# Fitting a minibinder to a MarR family regulator

A phenylalanine on one of the target's loops marks this site, offering an aromatic ring beside backbone groups that can form hydrogen bonds. The target is a MarR family transcriptional regulator from Enterobacteriaceae, and the binder has 74 residues, with two helices joined by a long loop.

Target sequence: MMNYLTELPFVDIFDAKNNNAFFWRVNNPLDYKCGEKNAQEFVRFVENYPFMNNSNVLYRIACDMSDSGLIKSESARGFFNTLDTFLTPKSSEVTKTRSRVRRTVSNVALDIGVTSLKLLNFLALLGWVDNATVQPNNEAIEEGVLRRNSKSPFGFIFTDKGERLIKSKYKALDK

Starting binder: SLLLPALLRVMRRFVRLMRALMSGTAYVALGGDDDDGFDVSDPQAVADFFEDFEAASQFLQERLEAEERRRRRQ

In silico complex, binder last:
Amino acid sequence: MMNYLTELPFVDIFDAKNNNAFFWRVNNPLDYKCGEKNAQEFVRFVENYPFMNNSNVLYRIACDMSDSGLIKSESARGFFNTLDTFLTPKSSEVTKTRSRVRRTVSNVALDIGVTSLKLLNFLALLGWVDNATVQPNNEAIEEGVLRRNSKSPFGFIFTDKGERLIKSKYKALDK
Amino acid sequence: SLLLPALLRVMRRFVRLMRALMSGTAYVALGGDDDDGFDVSDPQAVADFFEDFEAASQFLQERLEAEERRRRRQ
């Protein structure tokens, strides 16, 4: 794990013995282009090592930017703007309307008393989400238990029917 | 495999949220064709997003690691 991280020029492994690293060490935090270059290196890292916990690496980068007071720096702006470009599909983004996020995996899991991960695995077992991609299966959309929603990192939320069914399934087992 | 594109979509939504937080934008499109906008000023919605992001990331990562282990054995 730590051996691969040395390929990221902005990761400082200051205590390899205890697996301690700082995920945002930059010499020029006011340099937007430094952030752009670091984002390109991160994209290559993700492509070369897809088996790494890359979303956690990304989370650690953001946390360490914040902890060092650099979250609003030009290098941080360059990093996230460039990542947005690389991660964006060819088609244009369209923002339509405001809506409140309800019946997220987290909210429903909290109501049931389970972790979001456990609930997500249960949805995969029920065939409501694709086991490989976390995307809602068309059958779940057509049956009206899940609804597409971009406010979730999964791209879906529960409908009222779906929330009731999931809660019923867990309550029946909990007896 | 379809696992890497799925991970990239999850990461893209995280990147979009971070850009909105950095700029002080109240609403942001996180992705998708029918994106309704995300209310960044709602602290519970942001907290729920990060928890769900961690769950989605771990779900996909476990499968990516299993795929790599199978590939190495062949």

All structures and outcomes here are computed predictions, untested by experiment. Each design mutates the reference, the best binder so far, and its mutations carry forward only if it becomes the new reference.

## 1. L64->V

L64->V, in helix 2, ranks about level with the starting reference. Leucine only grazes target P50 and F51, while valine rests against that loop phenylalanine, F51. Either aliphatic side chain seems adequate.

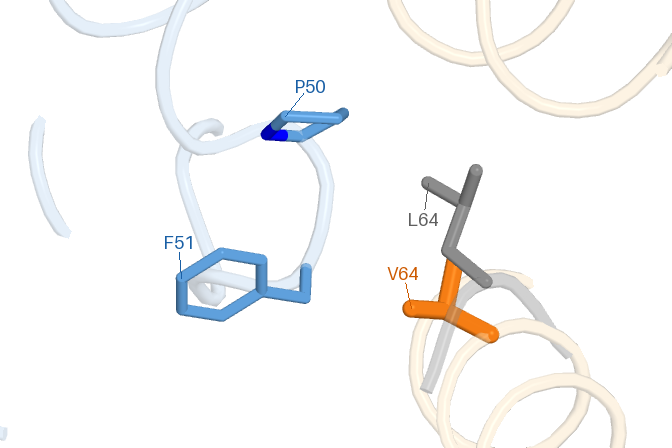
L64->V beside target P50 and F51, with the old side chain gray, the new one orange and target residues blue. Here and below, any dashes link polar atoms that lie close in one sampled model; the text counts only contacts that most of the models share.

## 2. M22->W

With M22->W in helix 1, the modelled interaction gets weaker. Methionine lies against target A76, R77 and F80. Tryptophan cannot be placed reliably, so it is only an inference that its rigid rings are too bulky here.

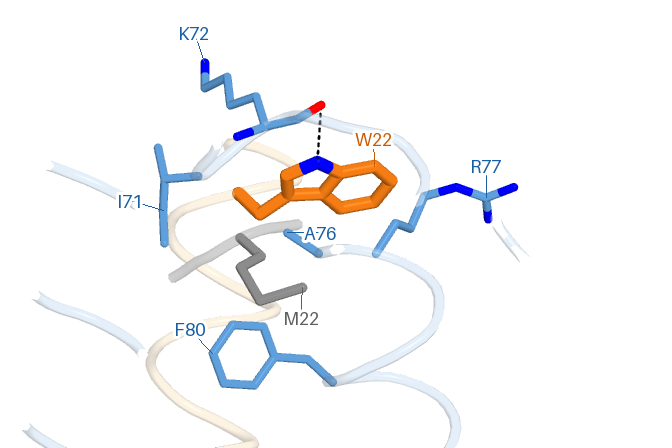
M22->W near target I71, A76, R77 and F80.

## 3. Q58->D

Q58->D, in helix 2, leaves the ranking essentially unchanged. Both side chains touch target L117, a contact that appears to tolerate a shorter, charged residue.

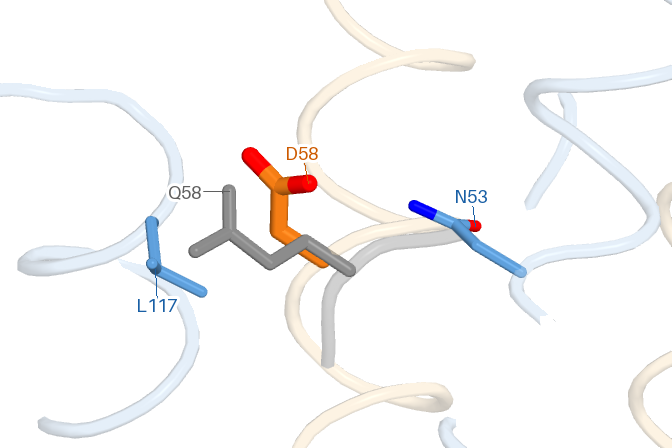
Q58->D with target N53 and L117.

## 4. G32->K

The loop mutation G32->K scores about the same as the reference. Glycine has no lasting partner, and lysine merely brushes target P89, S91 and E93. Binder R16 loses its contacts with target T88 and E93 at no evident cost.

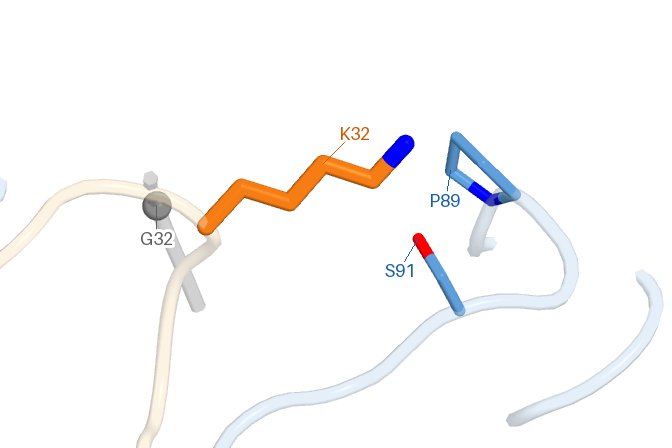
G32->K near target P89 and S91.

## 5. Q61->N

Q61->N, in helix 2, makes the modelled interaction much stronger, and this design becomes the reference. Glutamine hydrogen-bonds to the backbone of target P50, F51 and M52 and leans on M52 and N53. Asparagine instead bonds to the backbone of N53 while staying against that residue.

The amide is the same, but its reach is shorter by a methylene. That probably suits the spacing to this loop and leaves less flexibility to surrender on binding.

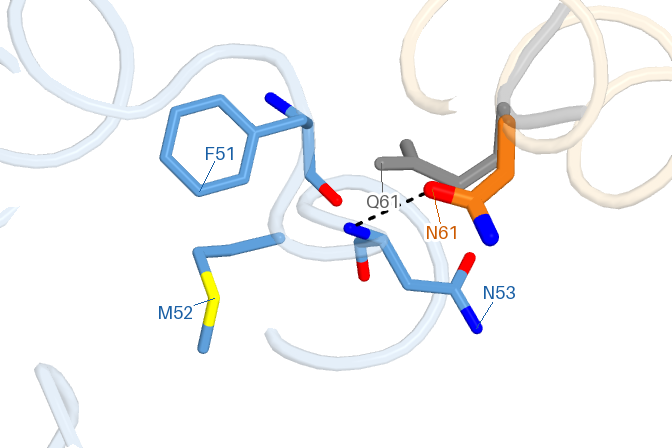
Q61->N with target F51, M52 and N53, the old binder overlaid on the new pose.

## 6. M22->Q, G37->L

Pairing M22->Q in helix 1 with G37->L in the loop makes no appreciable difference. Glutamine gives up methionine's contact with target F80 but hydrogen-bonds to the backbone of I71 and A76. Binder position 37, previously unengaged, bonds through its backbone to target K151. Gains and losses may cancel.

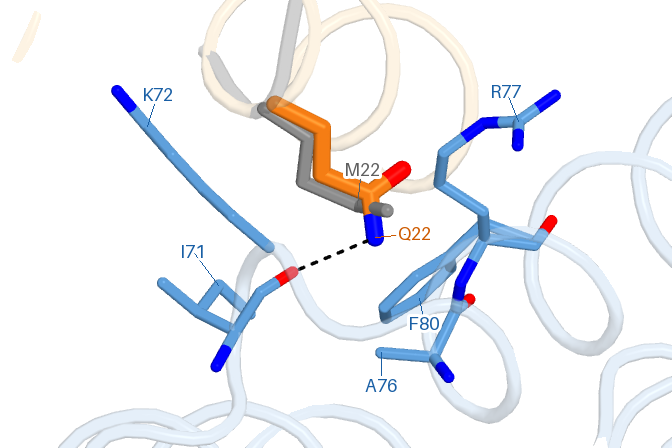
M22->Q in overlay near target I71, A76, R77 and F80.

## 7. F50->W

F50->W, in helix 2, ranks alongside the reference. Neither aromatic side chain holds a steady contact with the target in these models, which may explain the indifference.

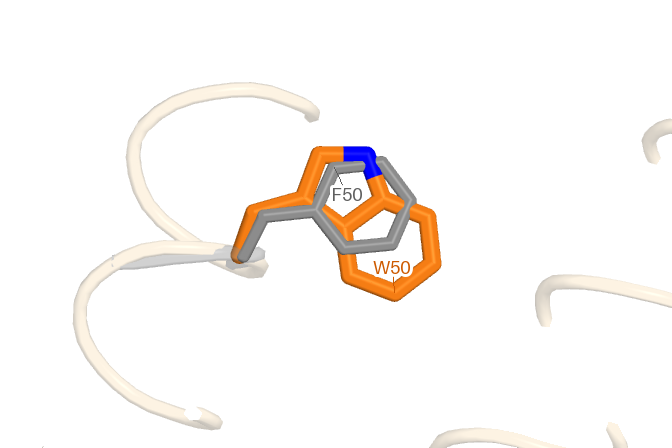
F50->W in overlay, with no target residue close enough to draw.

## 8. M11->L, N61->Q

This design combines M11->L in helix 1 with the reversal N61->Q, and it scores below the reference. Leucine keeps target S55 and L58 and adds V46, but loses F42, N54 and L87. Glutamine still touches target N53, without the backbone hydrogen bond. Given design 5, the reversal is the likelier cause.

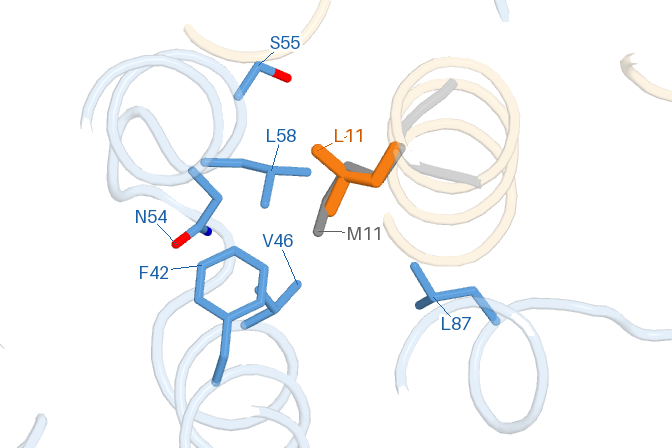
M11->L in overlay among target F42, V46, S55, L58 and L87.

## 9. L7->Q, F14->L, R19->Y, E68->F

Carrying L7->Q, F14->L and R19->Y in helix 1 and E68->F in helix 2, the design ranks lower. Binder F14 spans target L58, Y59 and A62, whereas leucine reaches only L58. Tyrosine at binder position 19 touches target N81 but forfeits arginine's hydrogen bond to it, its salt bridge with D84 and its packing against F80.

These losses plausibly outweigh the gains: binder Q7 bonds to the backbone of target P50, M52 and N54, and binder F68 adds target Y4. No mutation is isolated, however.

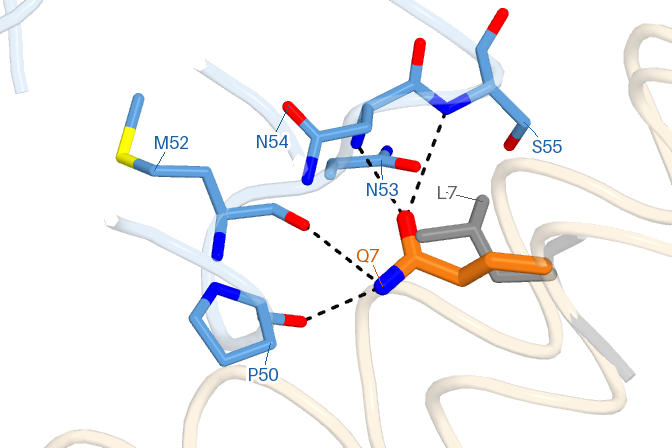
L7->Q in overlay beside target P50, M52 and N54.

## 10. R9->D, F14->G, R19->K, D34->S

The modelled interaction gets much weaker with R9->D, F14->G and R19->K in helix 1 and D34->S in the loop.

Glycine removes all of the phenylalanine's packing against target L58, Y59 and A62. Lysine preserves the polar links to target N81 and D84 but loses F80. Binder position 9 stays peripheral, and binder S34 gains a backbone hydrogen bond to target S92. The missing ring is the leading suspect, especially as glycine also tends to destabilize helices, but the other mutations may contribute.

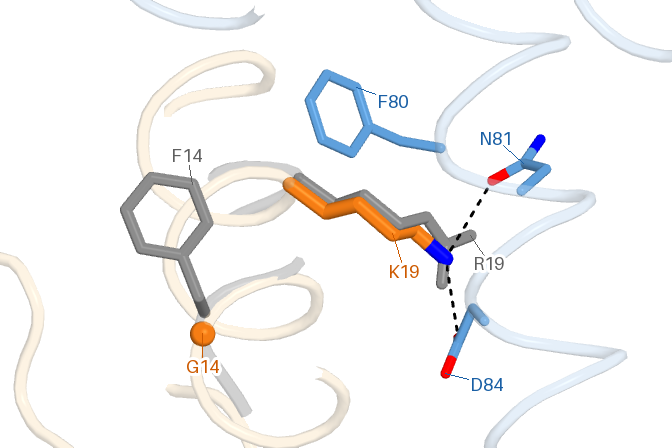
R19->K and F14->G in overlay, with target F80, N81 and D84.

## 11. V10->Q, M11->L, T25->A, E65->L

V10->Q and M11->L in helix 1, T25->A in the loop and E65->L in helix 2 together score above the reference, and all carry forward. Glutamine hydrogen-bonds to target S55, where valine has no steady partner. Binder L11 again settles against target V46, S55 and L58, and binder position 25 remains out of contact.

Binder L65 meets target F51, as glutamate does, but a nonpolar side chain should suit that ring better. The credit belongs to the set as a whole.

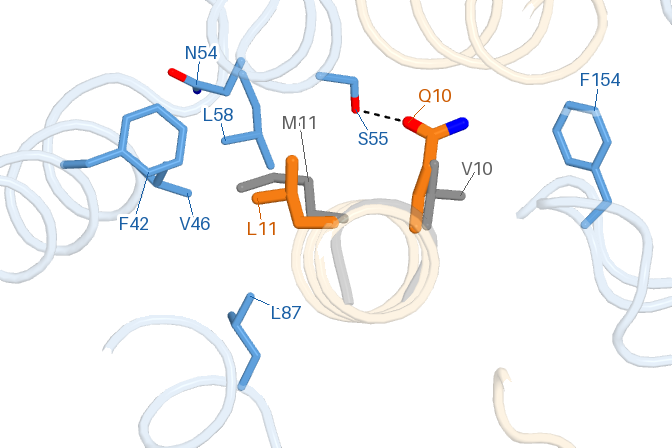
M11->L and V10->Q in overlay near target V46, S55, L58 and F154.

## 12. L8->R, R12->K, E51->D, L64->H

With L8->R and R12->K in helix 1 and E51->D and L64->H in helix 2, the design ranks far lower. Binder position 8 trades packing against target L87 for a hydrogen bond to the backbone of F86. Lysine keeps target L87 and T88 but loses P89, and the shorter aspartate scarcely reaches target S106. Histidine bonds to the backbone of target F51 but lets go of P50.

Binder L2, L3 and L7 also lose contacts, suggesting a broad loosening that new hydrogen bonds do not repay.

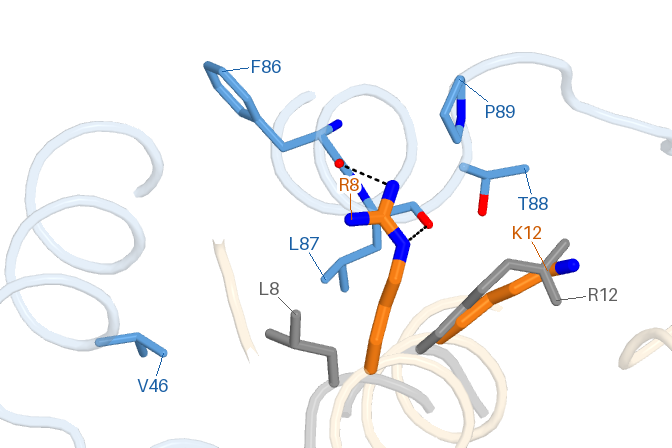
R12->K and L8->R near target F86, L87, T88 and P89.

## 13. A29->Q, G31->D

The loop mutations A29->Q and G31->D make the modelled interaction stronger, giving a new reference. Glutamine just reaches target E93, where alanine has no partner, and aspartate sits against target S150, which glycine only skims. Meanwhile, binder Q10 loses its hydrogen bond to target S55. These modest shifts do not clearly explain the gain.

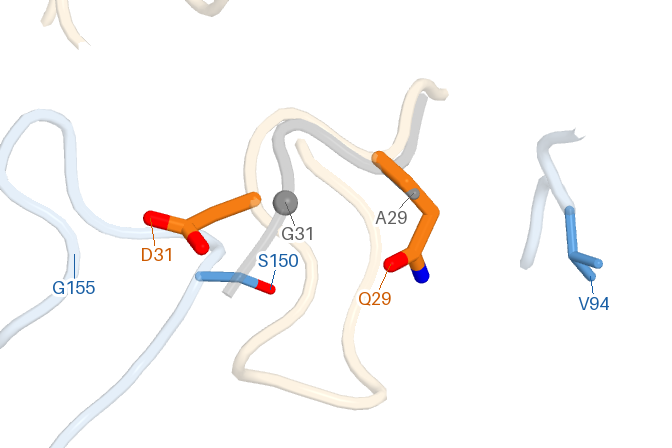
G31->D and A29->Q with target V94, S150 and G155.

## 14. L7->Q, E54->L

L7->Q in helix 1 plus E54->L in helix 2 scores far below the reference. Binder L7 lies against target P50 and N54, and glutamine replaces that packing with hydrogen bonds to the backbone of P50 and M52. Binder position 54, previously free, now touches target Y59.

Stripping water from glutamine may cost more than its bonds return. That would also fit design 9, but neither design tests L7->Q alone.

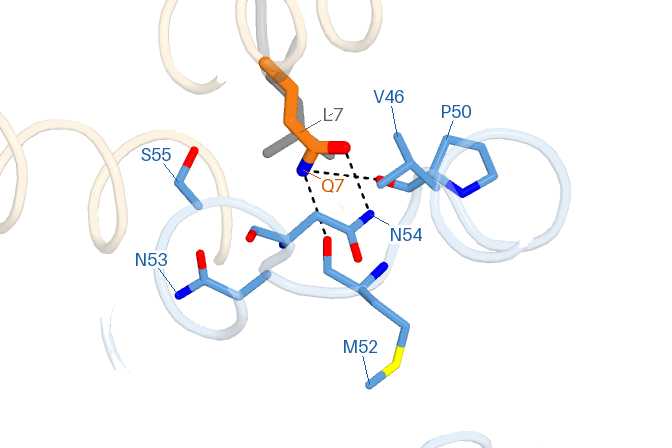
L7->Q beside target V46, P50, M52 and N54.

## 15. Y27->W

Y27->W, in the loop, ranks lower than the reference. Tyrosine rests against target R98, while tryptophan finds no stable contact. Aromatic rings often pair well with arginine, but the larger one apparently cannot keep this arrangement.

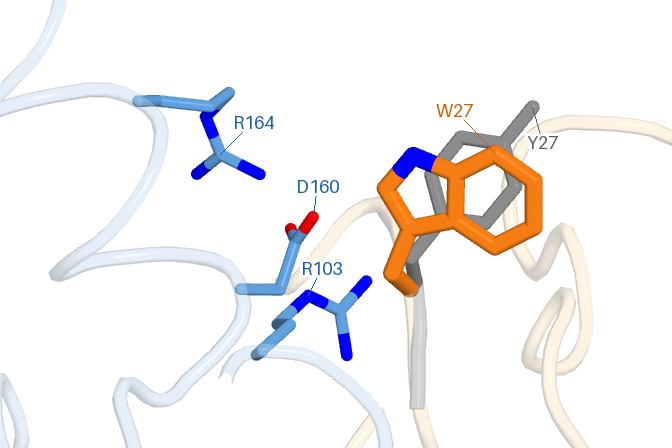
Y27->W in overlay with target R103, D160 and R164.

## 16. M22->Q

When M22->Q is made alone, the modelled interaction gets weaker. Glutamine again bonds to the backbone of target I71 and A76 and keeps R77, but loses methionine's packing against A76 and F80. A flexible, nonpolar side chain seems to suit this patch. In design 6, G37->L or the different reference may mask the cost.

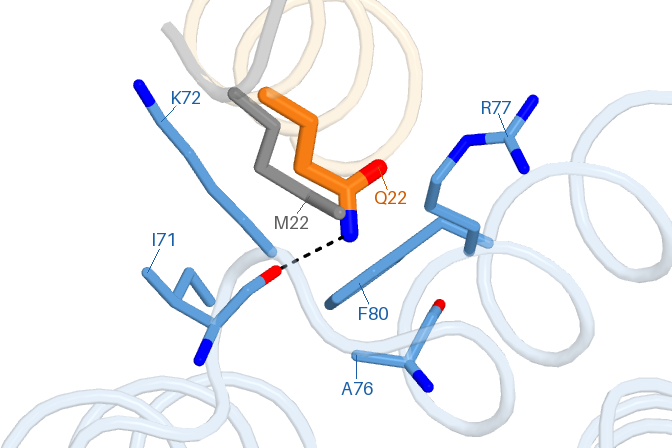
M22->Q among target I71, A76, R77 and F80.

## What the target asks of a binder

Design 13 is the best overall. It ranks far higher than the start, has a confidently predicted interface, and carries V10->Q, M11->L, T25->A, A29->Q, G31->D, Q61->N and E65->L.

Final binder: SLLLPALLRQLRRFVRLMRALMSGAAYVQLDGDDDDGFDVSDPQAVADFFEDFEAASQFLNERLLAEERRRRRQ

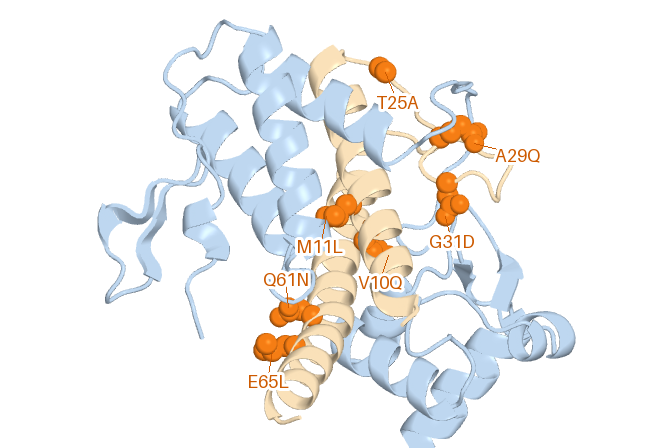
The final complex, with the target pale blue, the binder pale orange and side chains that differ from the start as orange spheres.

Along helix 1, the predictions favor a nonpolar face. Binder L7, L11, F14, V15, M18 and M22 cover the target from P50 through L58 and Y59 to F80, while binder R16 and R19 pair with target D84. Methionine at position 22 has direct support, as both tryptophan and glutamine alone rank lower. The case for binder L7, F14 and R19 rests on combined mutations.

On helix 2, the clearest predicted preference is the short amide of binder N61 against the backbone of target N53. Nearby, binder L64 and L65 flank target F51. Binder D52 hydrogen-bonds to target S106, and binder F59 meets target L120 and V134, though neither is varied. In the binder's loop, the predictions favor Y27 against target R98, along with binder Q29 and D31 as a pair.

Binder positions 32, 50, 58 and 64 tolerate the single mutations tried. The predictions argue against tryptophan at binder positions 22 and 27, a longer amide at 61 and, less directly, a smaller side chain at 14. They also discourage trading established nonpolar packing for extra hydrogen bonds.